A site that mixes greasy patches with charged side chains and exposed backbone poses a chemical problem: a binder must cover the hydrophobic parts while compensating the polar groups it takes away from water. The site here belongs to a YCII-related domain-containing protein, where strands, helices and loops come together, and the binder was a helical minibinder of 91 residues. Every structure and change in binding below was computed, and none was measured.

Target sequence: MTQYMLSVHSVEGEVRDPMTEEEMRQSHKQLAVLEQQMHSAGAWVFSGRLHEPDTATVVRVSAGEVLTTDGPFAESKEHLGGFYVIQADDLDAALAWASKVTAAIRTPIEVRAFAAFADRPQAFEQFGD

Starting binder: MSVDERLYRELLPVAEENDGEEAEDKMYRAAFKLYRRLQAAYEEAKKNRGNRRARRRARRLARDLNDFRDIFHFALRDVSEEVARRRRRRR

Folding the sequences together gives this model.
């Protein structure tokens, strides 16, 4: 299994059409059911939400000194807001989950695989083939 | 204050003071009330087009409205989990 990040990005732009209270309730209920399904299938790893990029701090080394600066790493009109980390057999399985998420929240979902570590086998361990 | 922080702070007392379906219903109403307040503030800021401060505020409120739509699910879940955690500790 591979881990995938399913990301919601907040995008600067025109205000979208207003939600009704019923739409808000249904969207949340659909997502709650889906999250339970992720747990039951063993796909759930964790989920989170980040504060707005205005709250970020960049830490770097410059001329031998550690410096911090306020704000996001780069100015952008798109910012990561919330995410799921899931386990799936392959990208198609991850996209199936993402399709259900985007249907529930009506926001695009970016799907990205976690990179596998490049790993050197120890002298006594061997991979097949 | 970010939208997710405002949601969390407004919803947590409502969820904690109520039980079951009543708590859930009141949380949704409180979240929607916040959403409507943001909408009203945005429309008011838009009416003051000649004021640079008001235009800047309108842009911020537009981001808040779109962000609300993107993230309120996470905030509601976080509140529900926190209430459950608190109740396990206080029984």

The binder made most of its contacts through its second and third helices. Each trial mutated the current lead and was compared with it.

Trial 1, F32T+N66Y+F74W, ranked worse than the starting design. On the binder's second helix, the smaller T32 lost contact with target T20. On the third, Y66 lay against a target loop but gave up asparagine's side-chain hydrogen bonding to the backbone there. W74 sat over target S47, G48 and R49, leaving V8, G82 and Y84, which phenylalanine had covered. Any of these could have contributed.

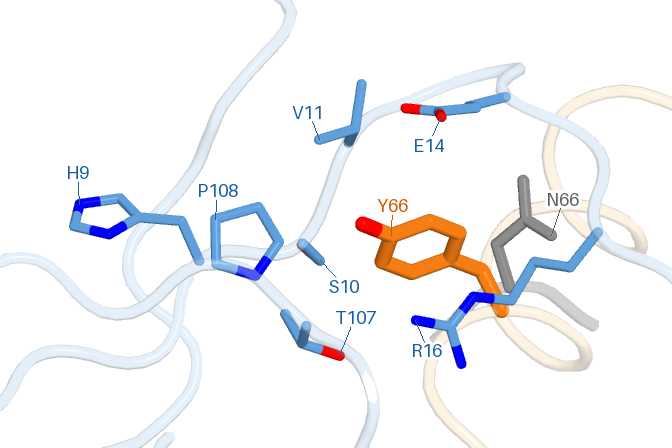
N66Y near target S10, V11, E14 and R16, with the old side chain gray, the new one orange and target residues blue. Each close-up shows one of several predicted models, with close polar atoms joined by dashes; only those that persist from model to model count as bonds in the text.

With R29Q+F32W+A62M, trial 2 ranked about the same, and the lead stayed. Binder Q29 removed a positive charge near target R25, W32 kept phenylalanine's partners T20, E21 and M24, and M62 reached target G13 and V15. However, binder Y42 and L65 lost contact with V15, so gains and losses may have canceled.

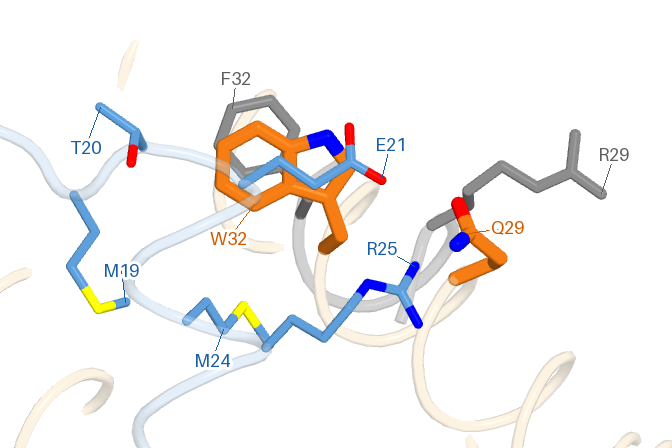
F32W and R29Q beside target T20, E21, M24 and R25.

Trial 3 made the lone mutation F74D, which was computed to be favorable and gave a new lead. The binder's ring had rested on target V8, R49, G82 and Y84. Aspartate kept only R49, forming a salt bridge with it while binder D4 lost its own. Binder D70 also paired with R49 in this design, so acids gathered around the arginine plausibly made up for the lost hydrophobic contact.

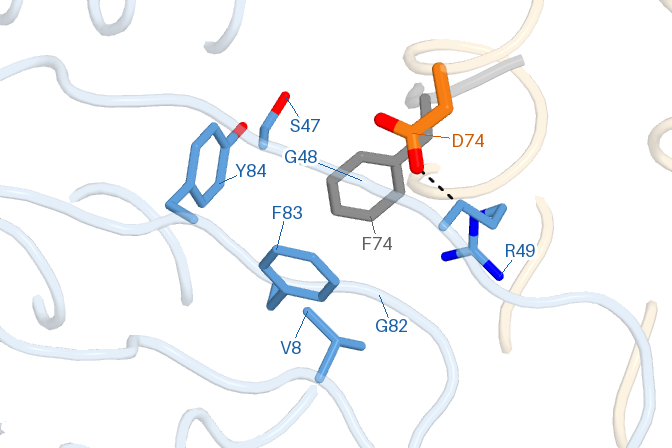
F74D with target V8, R49, G82 and Y84.

A31Y+D70E, in trial 4, ranked far worse. Binder Y31 met target M24 just as alanine had, gaining no partner for its bulk. E70 kept the charge but lost the salt bridge to target R49, only grazing it and the nearby V8, I105 and T107. The longer acid may have fitted poorly, though the tyrosine could share the blame.

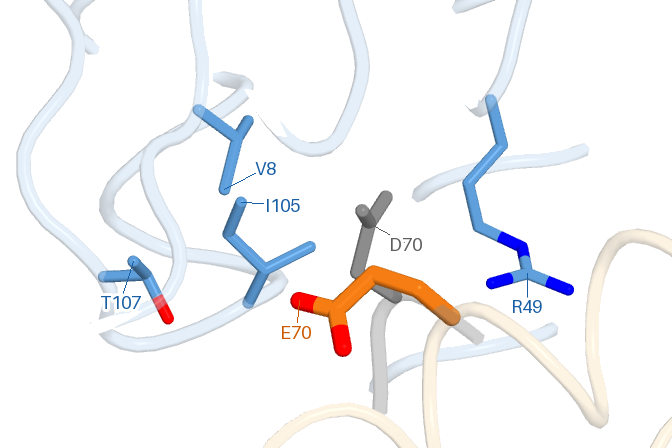
D70E among target V8, R49, I105 and T107.

Trial 5 was I71A, and it ranked worse. Isoleucine on the binder's third helix had leaned against target R49, which alanine hardly reached. New salt bridges elsewhere did not compensate. Because this mutation came alone, it suggests that the arginine, with its long carbon stem, benefits from nonpolar cover.

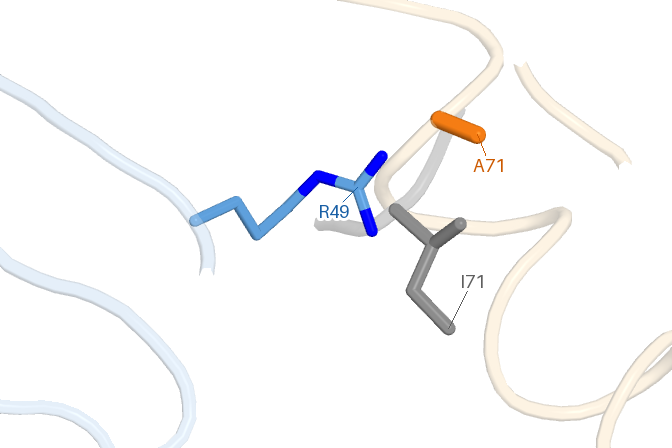
I71A next to target R49.

In trial 6, Y35F+Y42H+N66E was computed to be strongly unfavorable. Each mutation removed hydrogen bonding to target loop backbone: binder Y35 to M19, Y42 to V15, and N66 to E14 and R16. F35 still touched M19 but had no hydroxyl, H42 fell out of contact, and E66 only brushed the loop. Their separate costs are unknown, but together they suggest that this backbone needs polar partners.

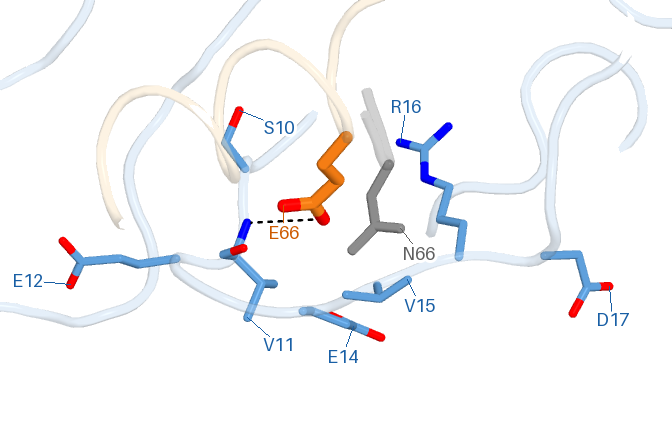
N66E beside target S10, E14, V15 and R16.

Trial 7 combined A31I+I71D and ranked far worse. Binder I31 had less contact with target M24 than alanine did, and nearby Y28 lost M24 and H28, perhaps through crowding. D71 exchanged isoleucine's nonpolar contact with target R49 for a salt bridge. Another acid at that arginine was not enough to make the pair favorable.

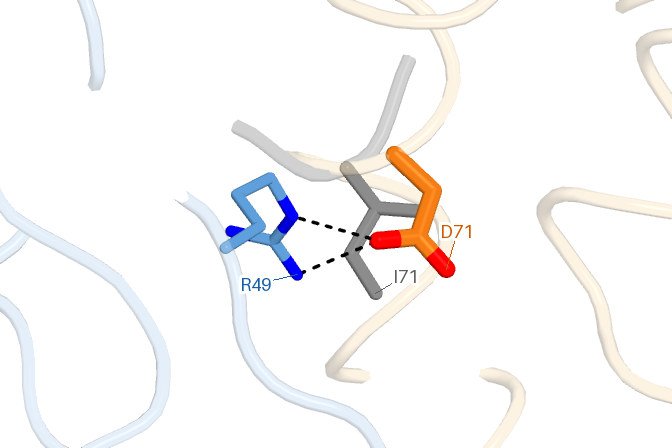
I71D next to target R49.

The mutations of trial 8, S2H+N66I+H73W, ranked worse. Near the binder's N terminus, H2 gained contact with target H51 and a hydrogen bond to E52. I66, however, could not reproduce asparagine's bonds to the loop backbone. W73 spread over target H28, L31, A32 and E35 while losing histidine's hydrogen bonds to H28 and E35. The polar losses may have outweighed the added contact.

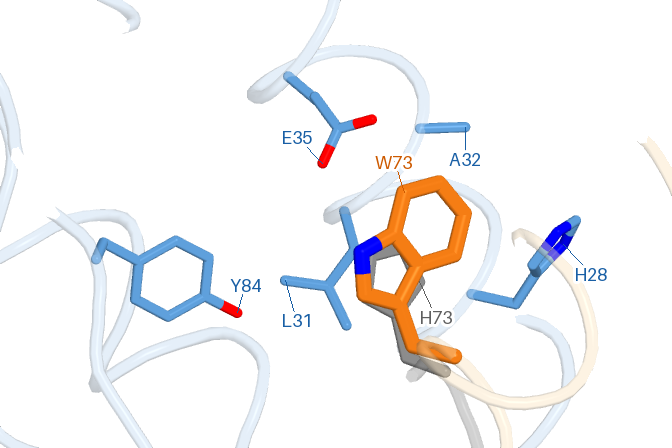
H73W against target H28, L31, A32 and E35.

Trial 9, Y35W+R59H+F72W, was computed to be very unfavorable. Binder W35 left target M19 for M24, losing tyrosine's backbone hydrogen bond. H59 gave up a salt bridge to target E12, and W72 touched M24 and R25 where phenylalanine had touched M24 and H28. The whole binder shifted, possibly to accommodate both tryptophans near M24.

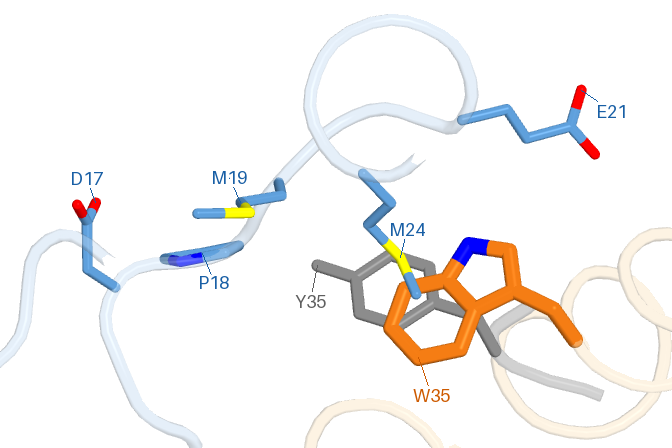
Y35W near target P18, M19 and M24.

D70F+D74F ranked better in trial 10 and became the current lead. Both binder acids lost their salt bridges to target R49, while binder D4 regained one. F70 settled against target V8, R49, G82, Y84 and I105, much of the patch F74 had originally occupied, and the restored F74 lay along S47, G48 and R49.

This design differed from the start only by D70F, so that mutation earned the overall gain. A ring at 70 apparently suited this largely nonpolar patch better than an acid did, and the best choice at 74 seemed to depend on its neighbor.

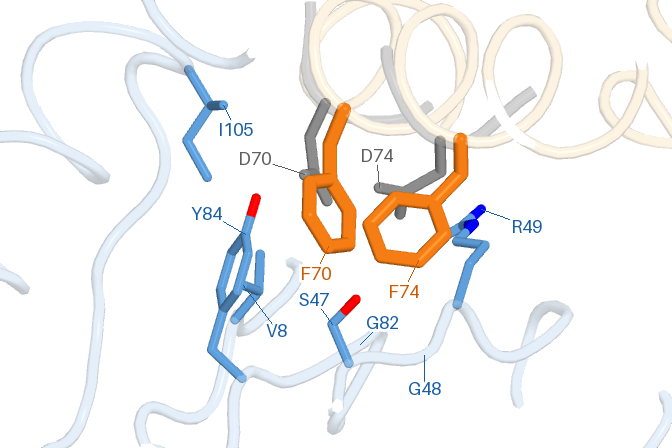
D70F and D74F with target V8, S47, G48, R49, G82, Y84 and I105.

Trial 11 introduced E5R+F70S and ranked far worse. Position 5, on the binder's first helix, went from no lasting contact to a glancing one with target H51. S70 touched target V8 and S10 and made a backbone-to-backbone hydrogen bond with G82, but lost the ring's contacts with R49, Y84 and I105. Uncovering that patch was the likelier cause.

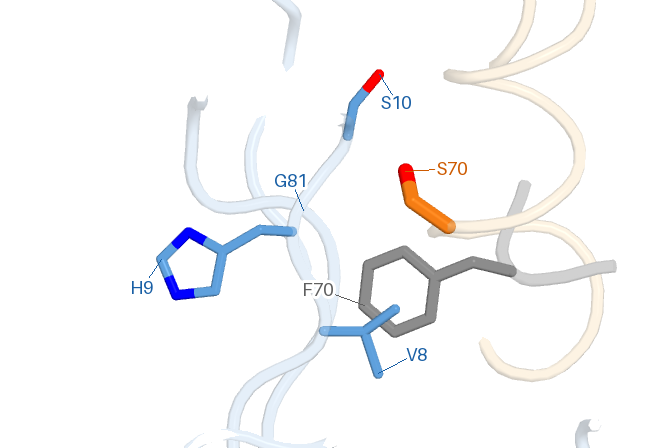
F70S near target V8, H9, S10 and G81, with the old binder laid onto the new pose.

For Y8R+F70D, trial 12, the computed change was strongly unfavorable. Neither residue at binder position 8 held on to the target, although an effect on the binder's fold is possible. D70 recovered its starting hydrogen bonds to target S10 and T107 and its salt bridge to R16. Even well-partnered, the acid appeared to be a poor substitute for the ring.

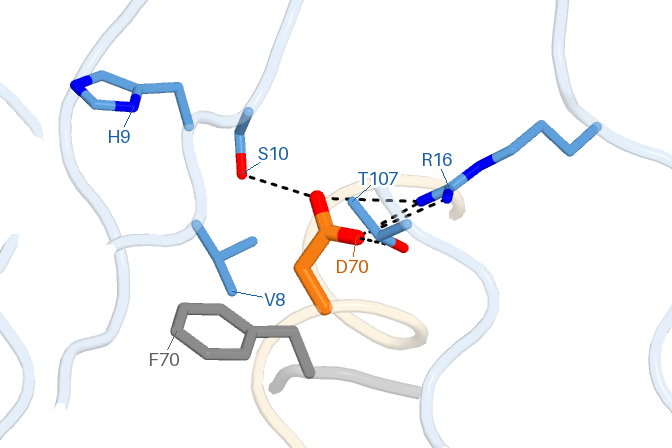
F70D near target V8, S10, R16 and T107, with the old binder laid onto the new pose.

Trial 13, F72L+H73F+E81R, ranked better and was carried forward. Binder L72 kept target M24 and released H28. F73 traded histidine's hydrogen bonds for a nonpolar face against target L31, A32 and E35, while position 81 stayed off the target. Binder Y28 also gained a hydrogen bond to target H28. A better hydrophobic fit along this target helix is plausible, but no mutation was isolated.

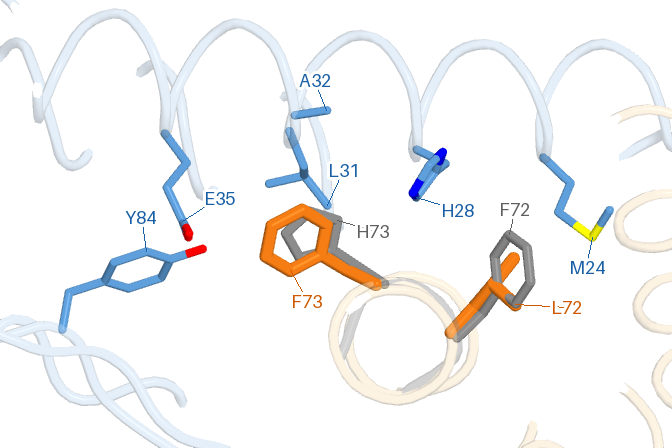
H73F and F72L along target M24, H28, L31, A32 and E35.

R69L+R77Y was computed to be unfavorable in trial 14. Binder L69 kept arginine's packing partners, added target M24 and removed a like charge near R106, but lost the hydrogen bond to the D17 backbone. Y77 surrendered a salt bridge to target E35 and hydrogen bonds to S47. These polar links probably mattered more than the added packing.

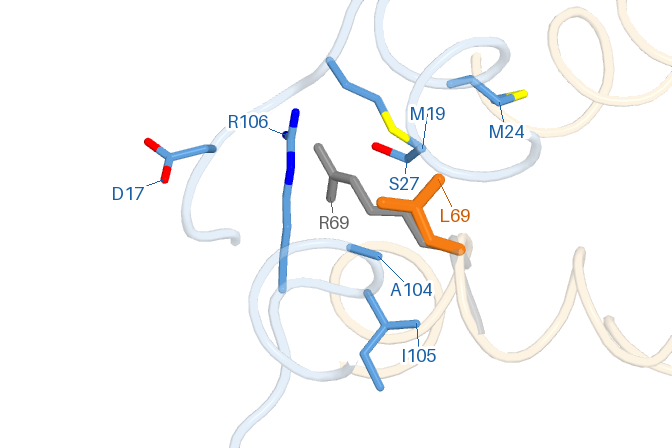
R69L among target D17, M19, M24, S27, I105 and R106.

Trial 15 paired F32K+D67L and ranked far worse. Binder K32 still reached target E21 and M24 but lost T20, and it placed a charge where a ring had covered methionine. L67 touched target S10 and T107 but could not keep aspartate's hydrogen bond to S10. Either chemical mismatch could explain the drop.

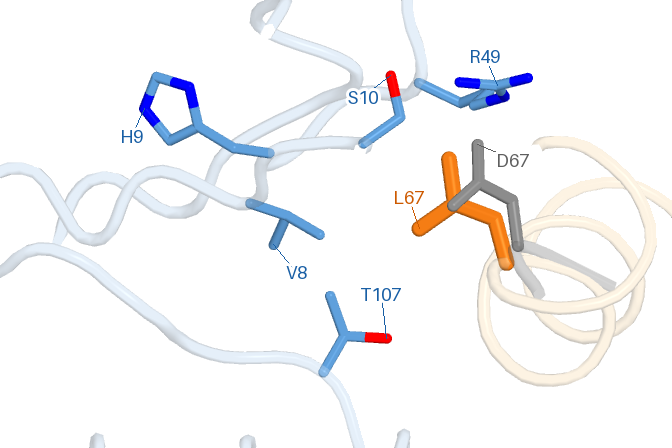
D67L beside target S10 and T107.

In trial 16, Y28F+R69P+F73H ranked worse. Binder F28 lost the hydrogen bond to target H28 and the contact with K29. P69 retained only target M19, and proline may also have strained the binder's helix. H73 restored hydrogen bonds to target H28 and E35, which did not rescue the combination.

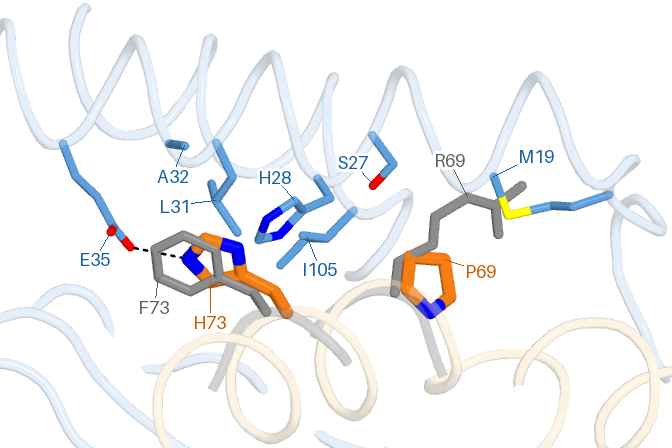
R69P and F73H with target M19, S27, H28, L31, E35 and I105.

The best design overall was that of trial 13, carrying D70F+F72L+H73F+E81R relative to the start. It ranked far better than the starting binder, with a confidently predicted interface.

Final binder: MSVDERLYRELLPVAEENDGEEAEDKMYRAAFKLYRRLQAAYEEAKKNRGNRRARRRARRLARDLNDFRFILFFALRDVSREVARRRRRRR

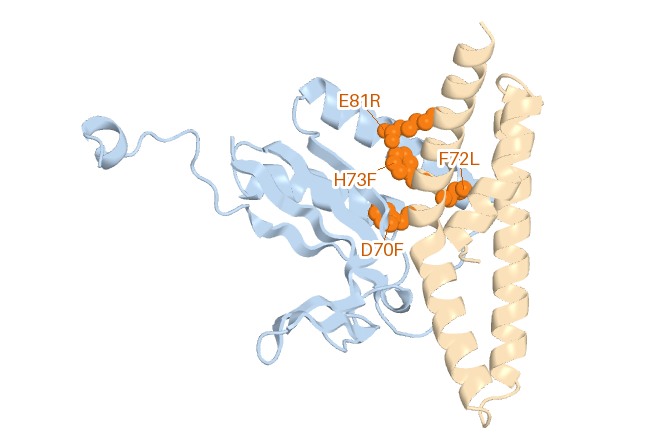
The final complex, with the target pale blue, the binder pale orange and side chains that differ from the start shown as orange spheres.

For this target, the predictions favor a hydrophobic center on the binder's third helix. The best-supported features are phenylalanine at 70, over target V8, G82 and I105, and a sizable nonpolar residue such as isoleucine at 71, against R49. F74 fits beside them, although aspartate was preferred there when 70 was also an acid. Along the target helix, combined mutations point to L72, F73, an aromatic at 32 and a small residue at 31.

Around that center, the predictions favor precise polar partners, also on evidence from combined mutations: binder Y35, N66 and R69 for the target's loop backbone, D67 for S10, Y28 for H28, and R77 for E35 and S47. They argue against small or acidic residues at 70 and 71, added bulk crowded around target M24, and giving up hydrogen bonds to the loop backbone for extra surface contact.